Biochemist: The target is an M67 family peptidase from Deinococcus: MRDNLWTHALRESPHECVGALGGTWQGQEGHVVTFYPFQNVSPTPETQYLAHPGHFLRALKAMRAEGLELAALYHSHPHGPGQPSLTDTRLAEYPVPYIIADLKSRLLHAYLLPTGERVRLIEAE

The starting design is this minibinder: NEEEREEFFEIILLDIIEQIKEALENKEGDKEELIEIAEELIELSENFPKAKEKAEEILKELKA

How does it sit?

Structural biologist: Every structure and binding outcome here is computed rather than measured. On binder helix 1, F9, I12 and I16 cover a hydrophobic patch formed by target F56, L57 and L60. Binder helix 2 adds L41 and L44 against target L57, while its E40 and E43 form salt bridges with target R58 and K61.

Biochemist: Is the mutant with I16T, E36D and E40K predicted to improve on the start?

Structural biologist: No, it is a large step backward, with no reliable pose. I16 originally packs against target P53, F56 and L57, where threonine is probably too polar. E40K swaps the partner of target R58 for a like charge, and position 36 only grazes that arginine. The blame can't be divided.

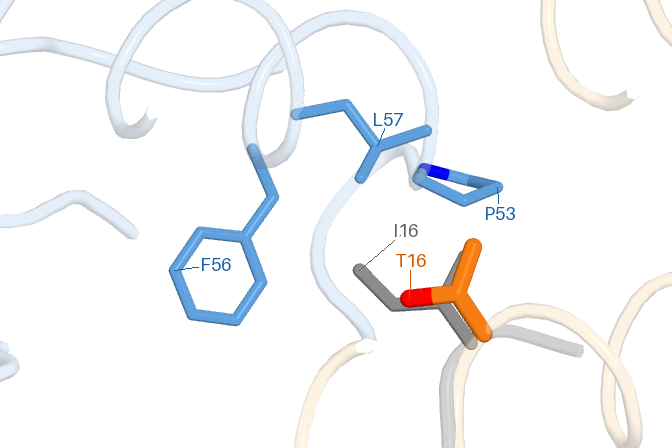
I16T laid onto the earlier pose by target P53, F56 and L57, with the old side chain gray, the new one orange and target residues blue. Here and below, any dashes link polar atoms that lie close in one sampled model; the text follows the consensus of the predictions, so the two can differ.

Biochemist: Would F8M, D15P and L41H make predicted binding worse or better?

Structural biologist: Far worse, and the placement is uncertain. Proline probably disrupts helix 1 and cannot keep D15's hydrogen bond to target Y94. The other edits replace hydrophobic side chains resting on target P95 and L57.

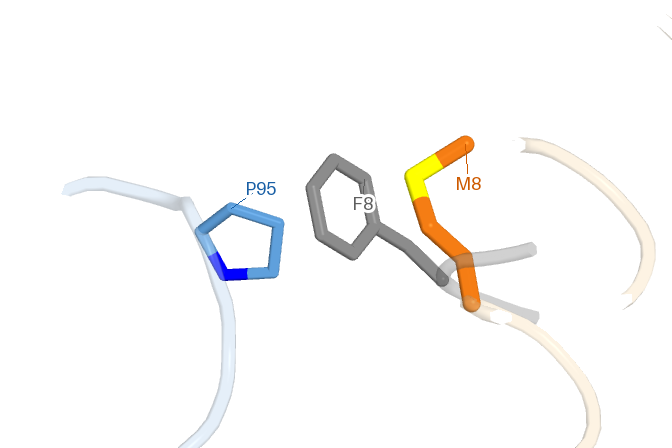
F8M laid onto the earlier pose beside target P95.

Biochemist: Is modelled binding gained or reduced with F8M, F9Q and I12W?

Structural biologist: Reduced, with no trustworthy pose. Glutamine may cover target L60 poorly compared with F9, and tryptophan may crowd I12's place among target F56, L60 and Y94.

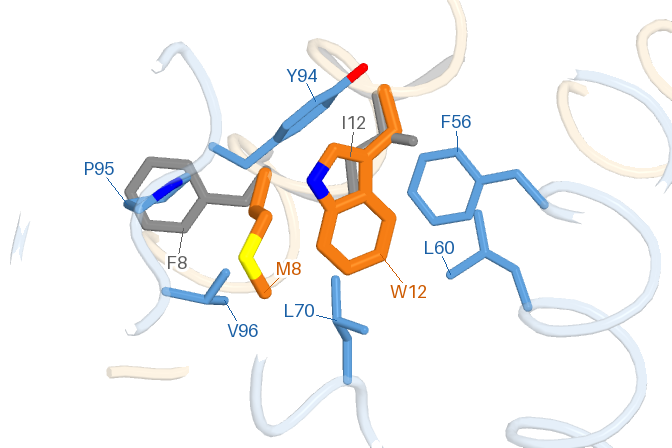
I12W and F8M near target F56, L60, Y94 and P95.

Biochemist: Are F9Y, I16W and Q19W a predicted improvement?

Structural biologist: No, a step backward, again without a dependable pose. F9Y adds a hydroxyl near target L60 and R64. The tryptophans add bulk around target P53, where I16 already packs and Q19 barely reaches, so crowding is plausible.

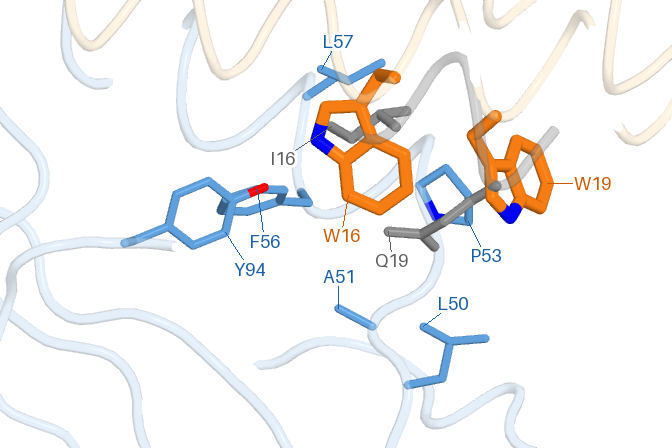
I16W and Q19W near target L50, P53, F56 and L57.

Biochemist: Would D15Q with G29M be expected to bind worse or better?

Structural biologist: Better, making this the best design so far. Q15 trades the hydrogen bond to target Y94 for packing and removes a negative charge near target E93. In the binder's loop, M29 reaches target H52 and P53, where glycine had no steady contact. Binder Q19 also settles against target L50. Either edit could be responsible.

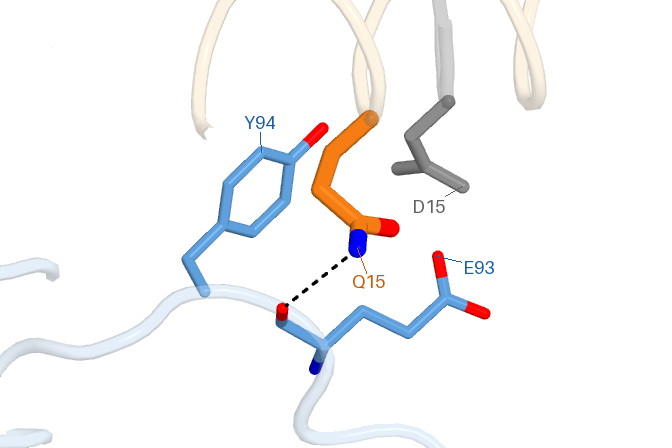
D15Q beside target E93 and Y94.

Biochemist: Building on that, do F8L, F9Y and L41Y gain or lose predicted binding?

Structural biologist: Neither, so they aren't kept. L8 holds target P95 but gives up L70 and V96, which F8 reaches in this background. The tyrosines at 9 and 41 preserve packing on target R64 and L57, respectively.

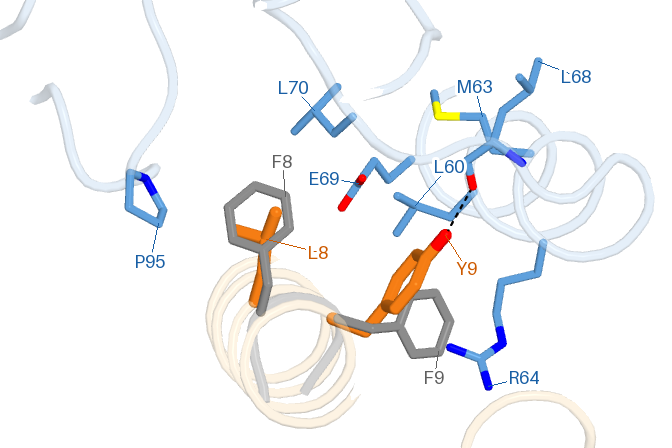
F8L and F9Y near target L60, R64, L70 and P95.

Biochemist: Are E33D and L44V predicted to beat the best design so far?

Structural biologist: No, they come out roughly equal. The shorter D33 loses the hydrogen bond to target H52, which suggests that bond is dispensable. V44 still meets target L57 and K61.

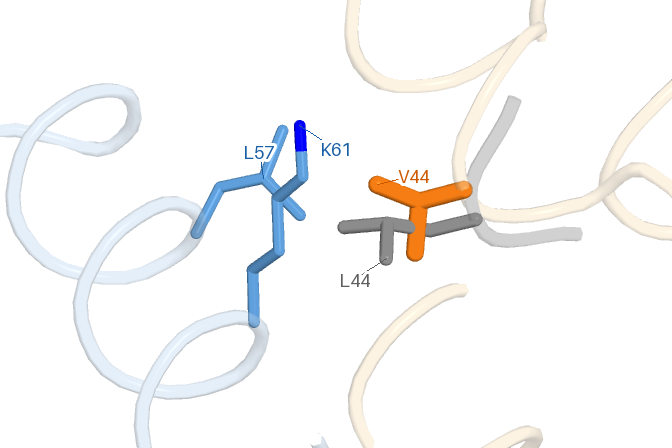
L44V beside target L57 and K61.

Biochemist: Would E6D and I16V help or hurt in the prediction?

Structural biologist: Neither. D6 keeps the salt bridge to target R64, and V16 stays on target F56 while letting go of L57. A slightly smaller hydrophobic residue seems tolerable there.

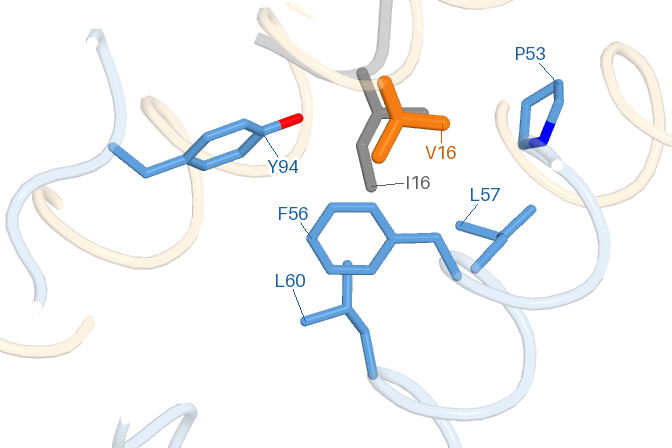
I16V among target P53, F56, L57, L60 and Y94.

Biochemist: Is computed binding gained or reduced with F9L and Q15L?

Structural biologist: It's about unchanged. L9 adds target L60 to its contact with R64, and L15 adds target F56 to Y94, yet the extra packing brings no clear benefit.

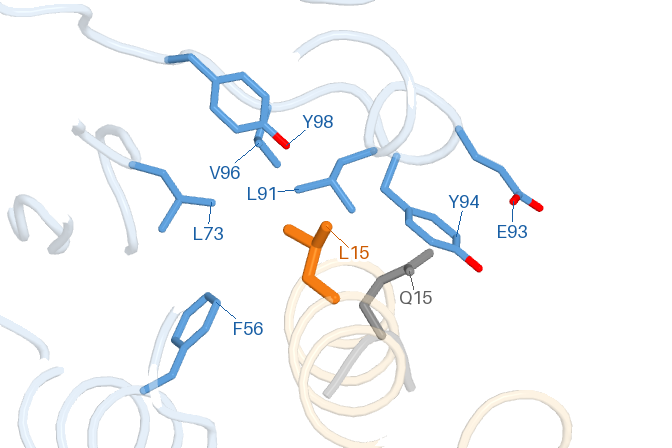
Q15L near target F56, E93 and Y94.

Biochemist: Is the F8L, I12F mutant a predicted improvement?

Structural biologist: No, roughly equal. L8 again keeps only target P95. F12 leaves target F56 and picks up P95, retaining L60, L70 and Y94, so a phenyl ring apparently fits. Binder Q19 gains a hydrogen bond to target Y94.

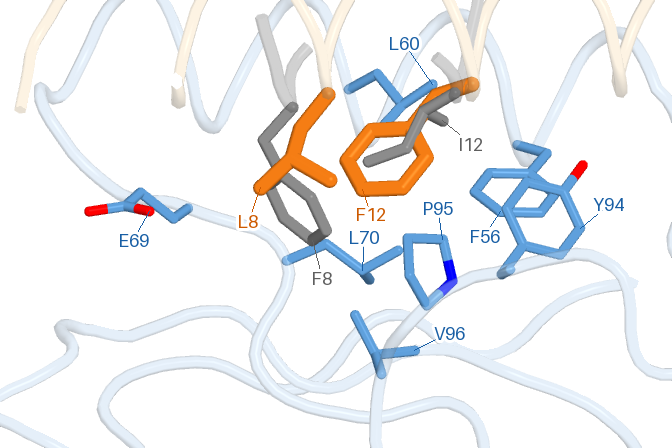
I12F and F8L near target F56, L60, L70, Y94 and P95.

Biochemist: Would R5N, E40V and E43D make modelled binding worse or better?

Structural biologist: Neither. N5 only brushes target E69, where arginine packed, and V40 gives up the salt bridge to target R58. D43 still pairs with target K61. Binder F8 and I37 slip off target L70 and P53, respectively. The R58 bridge looks optional.

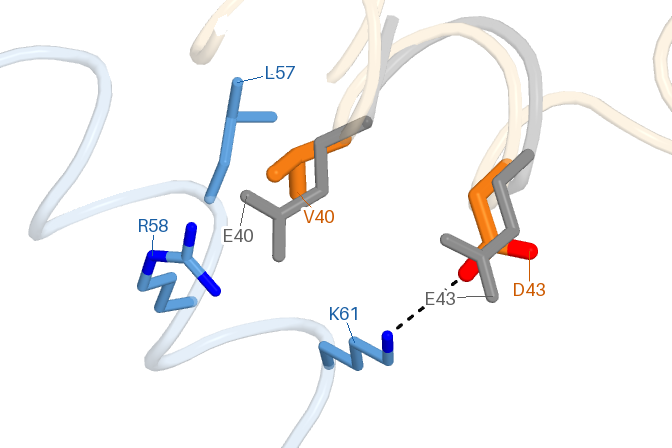
E40V and E43D beside target L57, R58 and K61.

Biochemist: Do Q15I, Q19K and A55G gain or lose predicted binding?

Structural biologist: They gain, and all are carried forward. I15 packs on target E93 as well as Y94. K19 stays on target L50 and exchanges P53 and a hydrogen bond to A51's backbone for Y94, plausibly bringing positive charge near E93. Binder F9 and L13 also meet target L60. Position 55, in helix 3, has no steady contact. No edit can be credited alone.

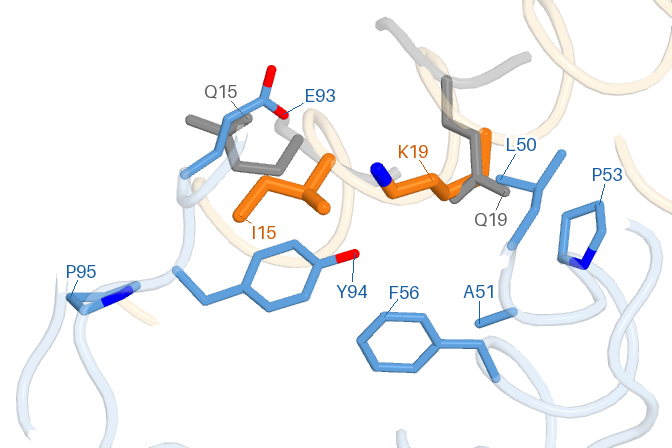
Q19K and Q15I near target L50, A51, P53, E93 and Y94.

Biochemist: Are N1G and I11R predicted to improve on that?

Structural biologist: Yes, this becomes the best design so far, though the contacts don't explain why. Position 1 stays off the target, R11 packs on target P95 as isoleucine did, and binder E40 loses a salt bridge to target K61. Longer-range attraction to target E93 is only a guess.

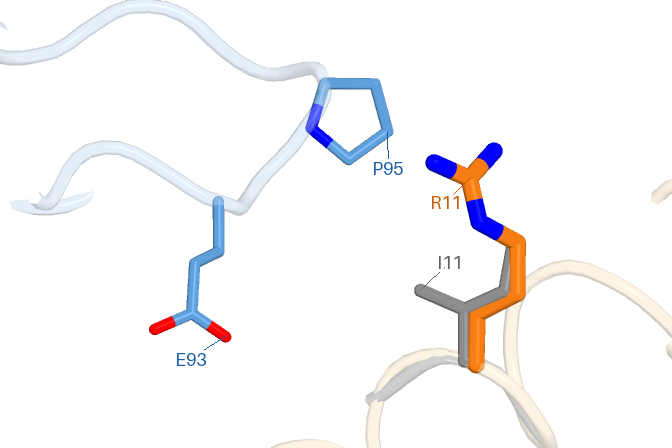
I11R beside target E93 and P95.

Biochemist: Would K19R, E22S and F48I be expected to bind worse or better?

Structural biologist: Worse. R19 keeps target L50, but the smaller S22 no longer reaches it, and I48 loses the loop phenylalanine's contact with target R64. Binder I12, I16 and I20 also shed packing, suggesting that helix 1 sits less snugly.

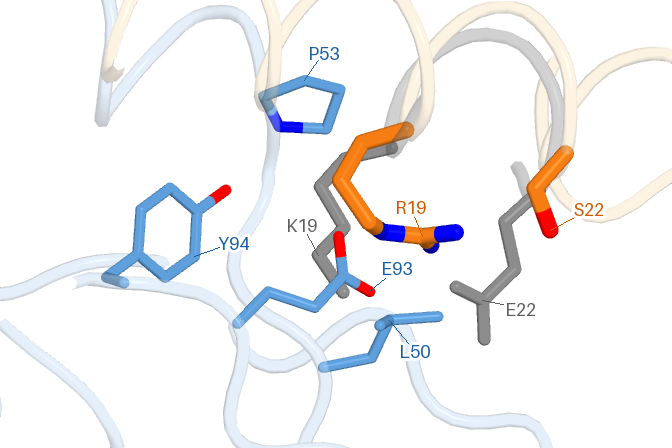
K19R and E22S near target L50, P53, E93 and Y94.

Biochemist: Is predicted binding gained or reduced with E6Y, F8Y and I16T?

Structural biologist: Greatly reduced. Y6 loses the salt bridge to target R64. Y8 keeps target P95 but trades packing on L70 and V96 for a hydrogen bond to L70's backbone. T16 abandons the hydrophobic patch and hydrogen-bonds to target Y94. Both mutants containing I16T fare very badly, which makes it a suspect, although it never appears alone.

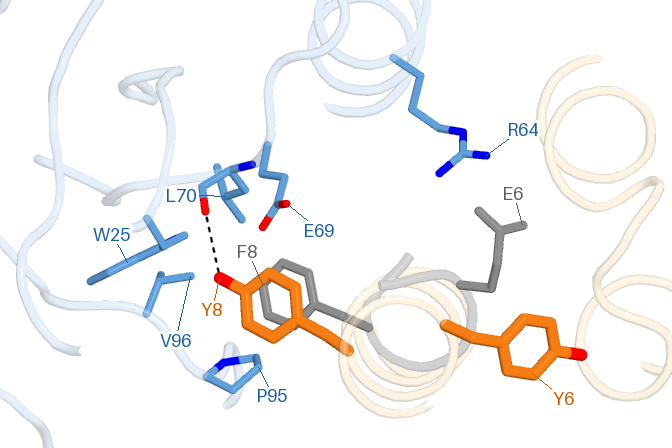
F8Y and E6Y near target R64, E69, L70, P95 and V96.

Biochemist: Are R5Q, E22V and M29Y a predicted improvement?

Structural biologist: No, a large step backward. Q5 hardly reaches target E69, V22 leaves target L50, and Y29 loses methionine's hold on target V41, H52 and P53. Binder F8, I12 and I16 also lose some packing. Shortening R5 was tolerated earlier, so I suspect 22 or 29.

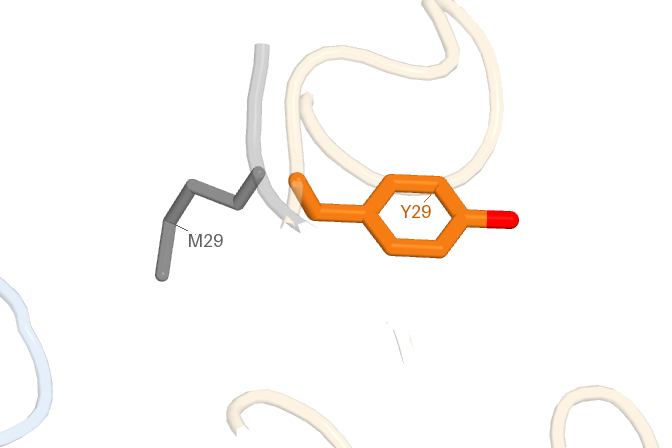
M29Y with the old binder laid onto the new pose, and no target residue near enough to draw.

Biochemist: Would R5K, R11K and A23I help or hurt in the prediction?

Structural biologist: Neither. The lysines keep the arginines' contacts with target E69 and P95. I23 packs on target L50 and P53, where alanine only grazed L50. However, binder K19 and E22 lose that leucine and I16 loses target L60, perhaps offsetting the new packing.

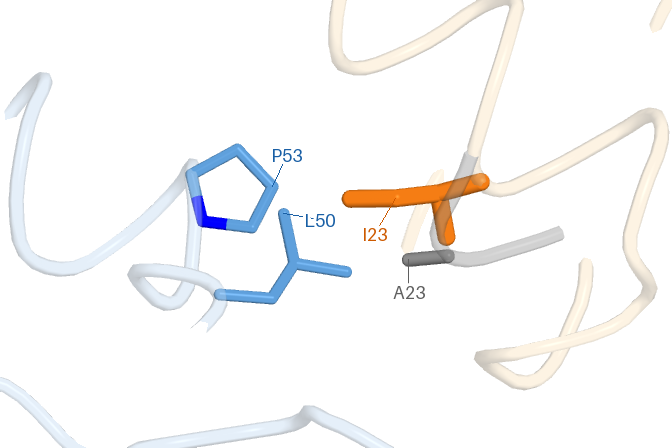
A23I beside target L50 and P53.

Biochemist: Is modelled binding gained or reduced with A23I, E28I and A64Q?

Structural biologist: Gained, and these are kept. I23 again covers target L50 and P53. I28 lies on target V41 and P43 as glutamate did, probably suiting those nonpolar neighbours better. Binder Q64 has no steady contact, and binder I16, E22 and N26 lose some packing. A23I brought no gain with different partners, so E28I is a plausible contributor, but it isn't isolated.

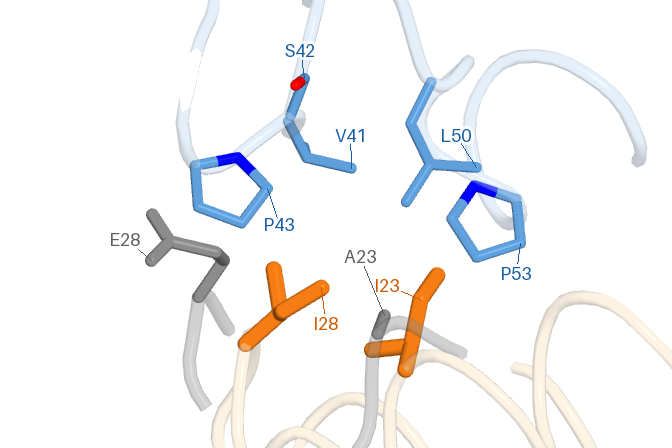
E28I and A23I near target V41, P43, L50 and P53.

Biochemist: Which design is best overall?

Structural biologist: That last mutant, predicted to bind far better than the start, with a confidently modelled interface. It carries N1G, I11R, D15I, Q19K, A23I, E28I, G29M, A55G and A64Q.

Its sequence is: GEEEREEFFERILLIIIEKIKEILENKIMDKEELIEIAEELIELSENFPKAKEKGEEILKELKQ

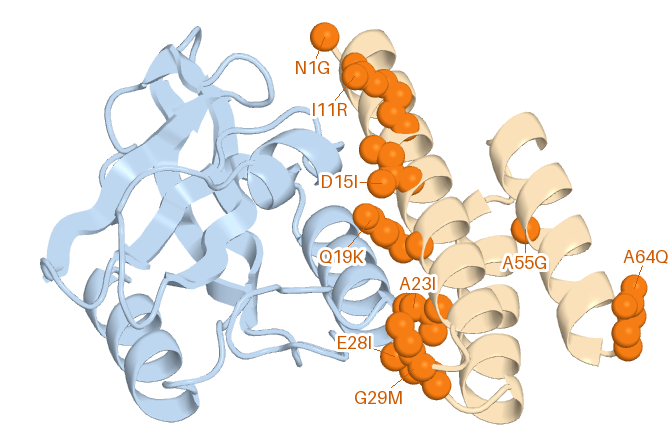
The whole final complex, with the target pale blue, the binder pale orange and side chains that differ from the start as orange spheres.

Biochemist: So what does this target want from a binder?

Structural biologist: The predictions favor a hydrophobic stripe along helix 1. Binder positions 8, 9, 12 and 16 cover the surface spanning target F56, L57, L60, R64, L70 and P95. Phenylalanine or leucine serves at 8 and 9, isoleucine or phenylalanine at 12, and isoleucine or valine at 16. On helix 2, hydrophobic residues at 41 and 44 cover target L57.

Near target E93 and Y94, they favor an uncharged residue at 15 and lysine at 19, which forms a salt bridge with E93 in the final model, with a basic residue at 11 beside P95. Binder I23, I28 and M29 extend nonpolar coverage over target V41, P43, L50, H52 and P53. An acid at binder position 6 pairs with target R64, and F48 packs against it, while the polar contacts from 33 and 40 appear negotiable.

The edits to avoid are threonine at 16, tryptophan at 12 or 16, proline within helix 1, tyrosine at 29 and small residues at 22. Each appears only alongside other edits, so those cautions remain inferences.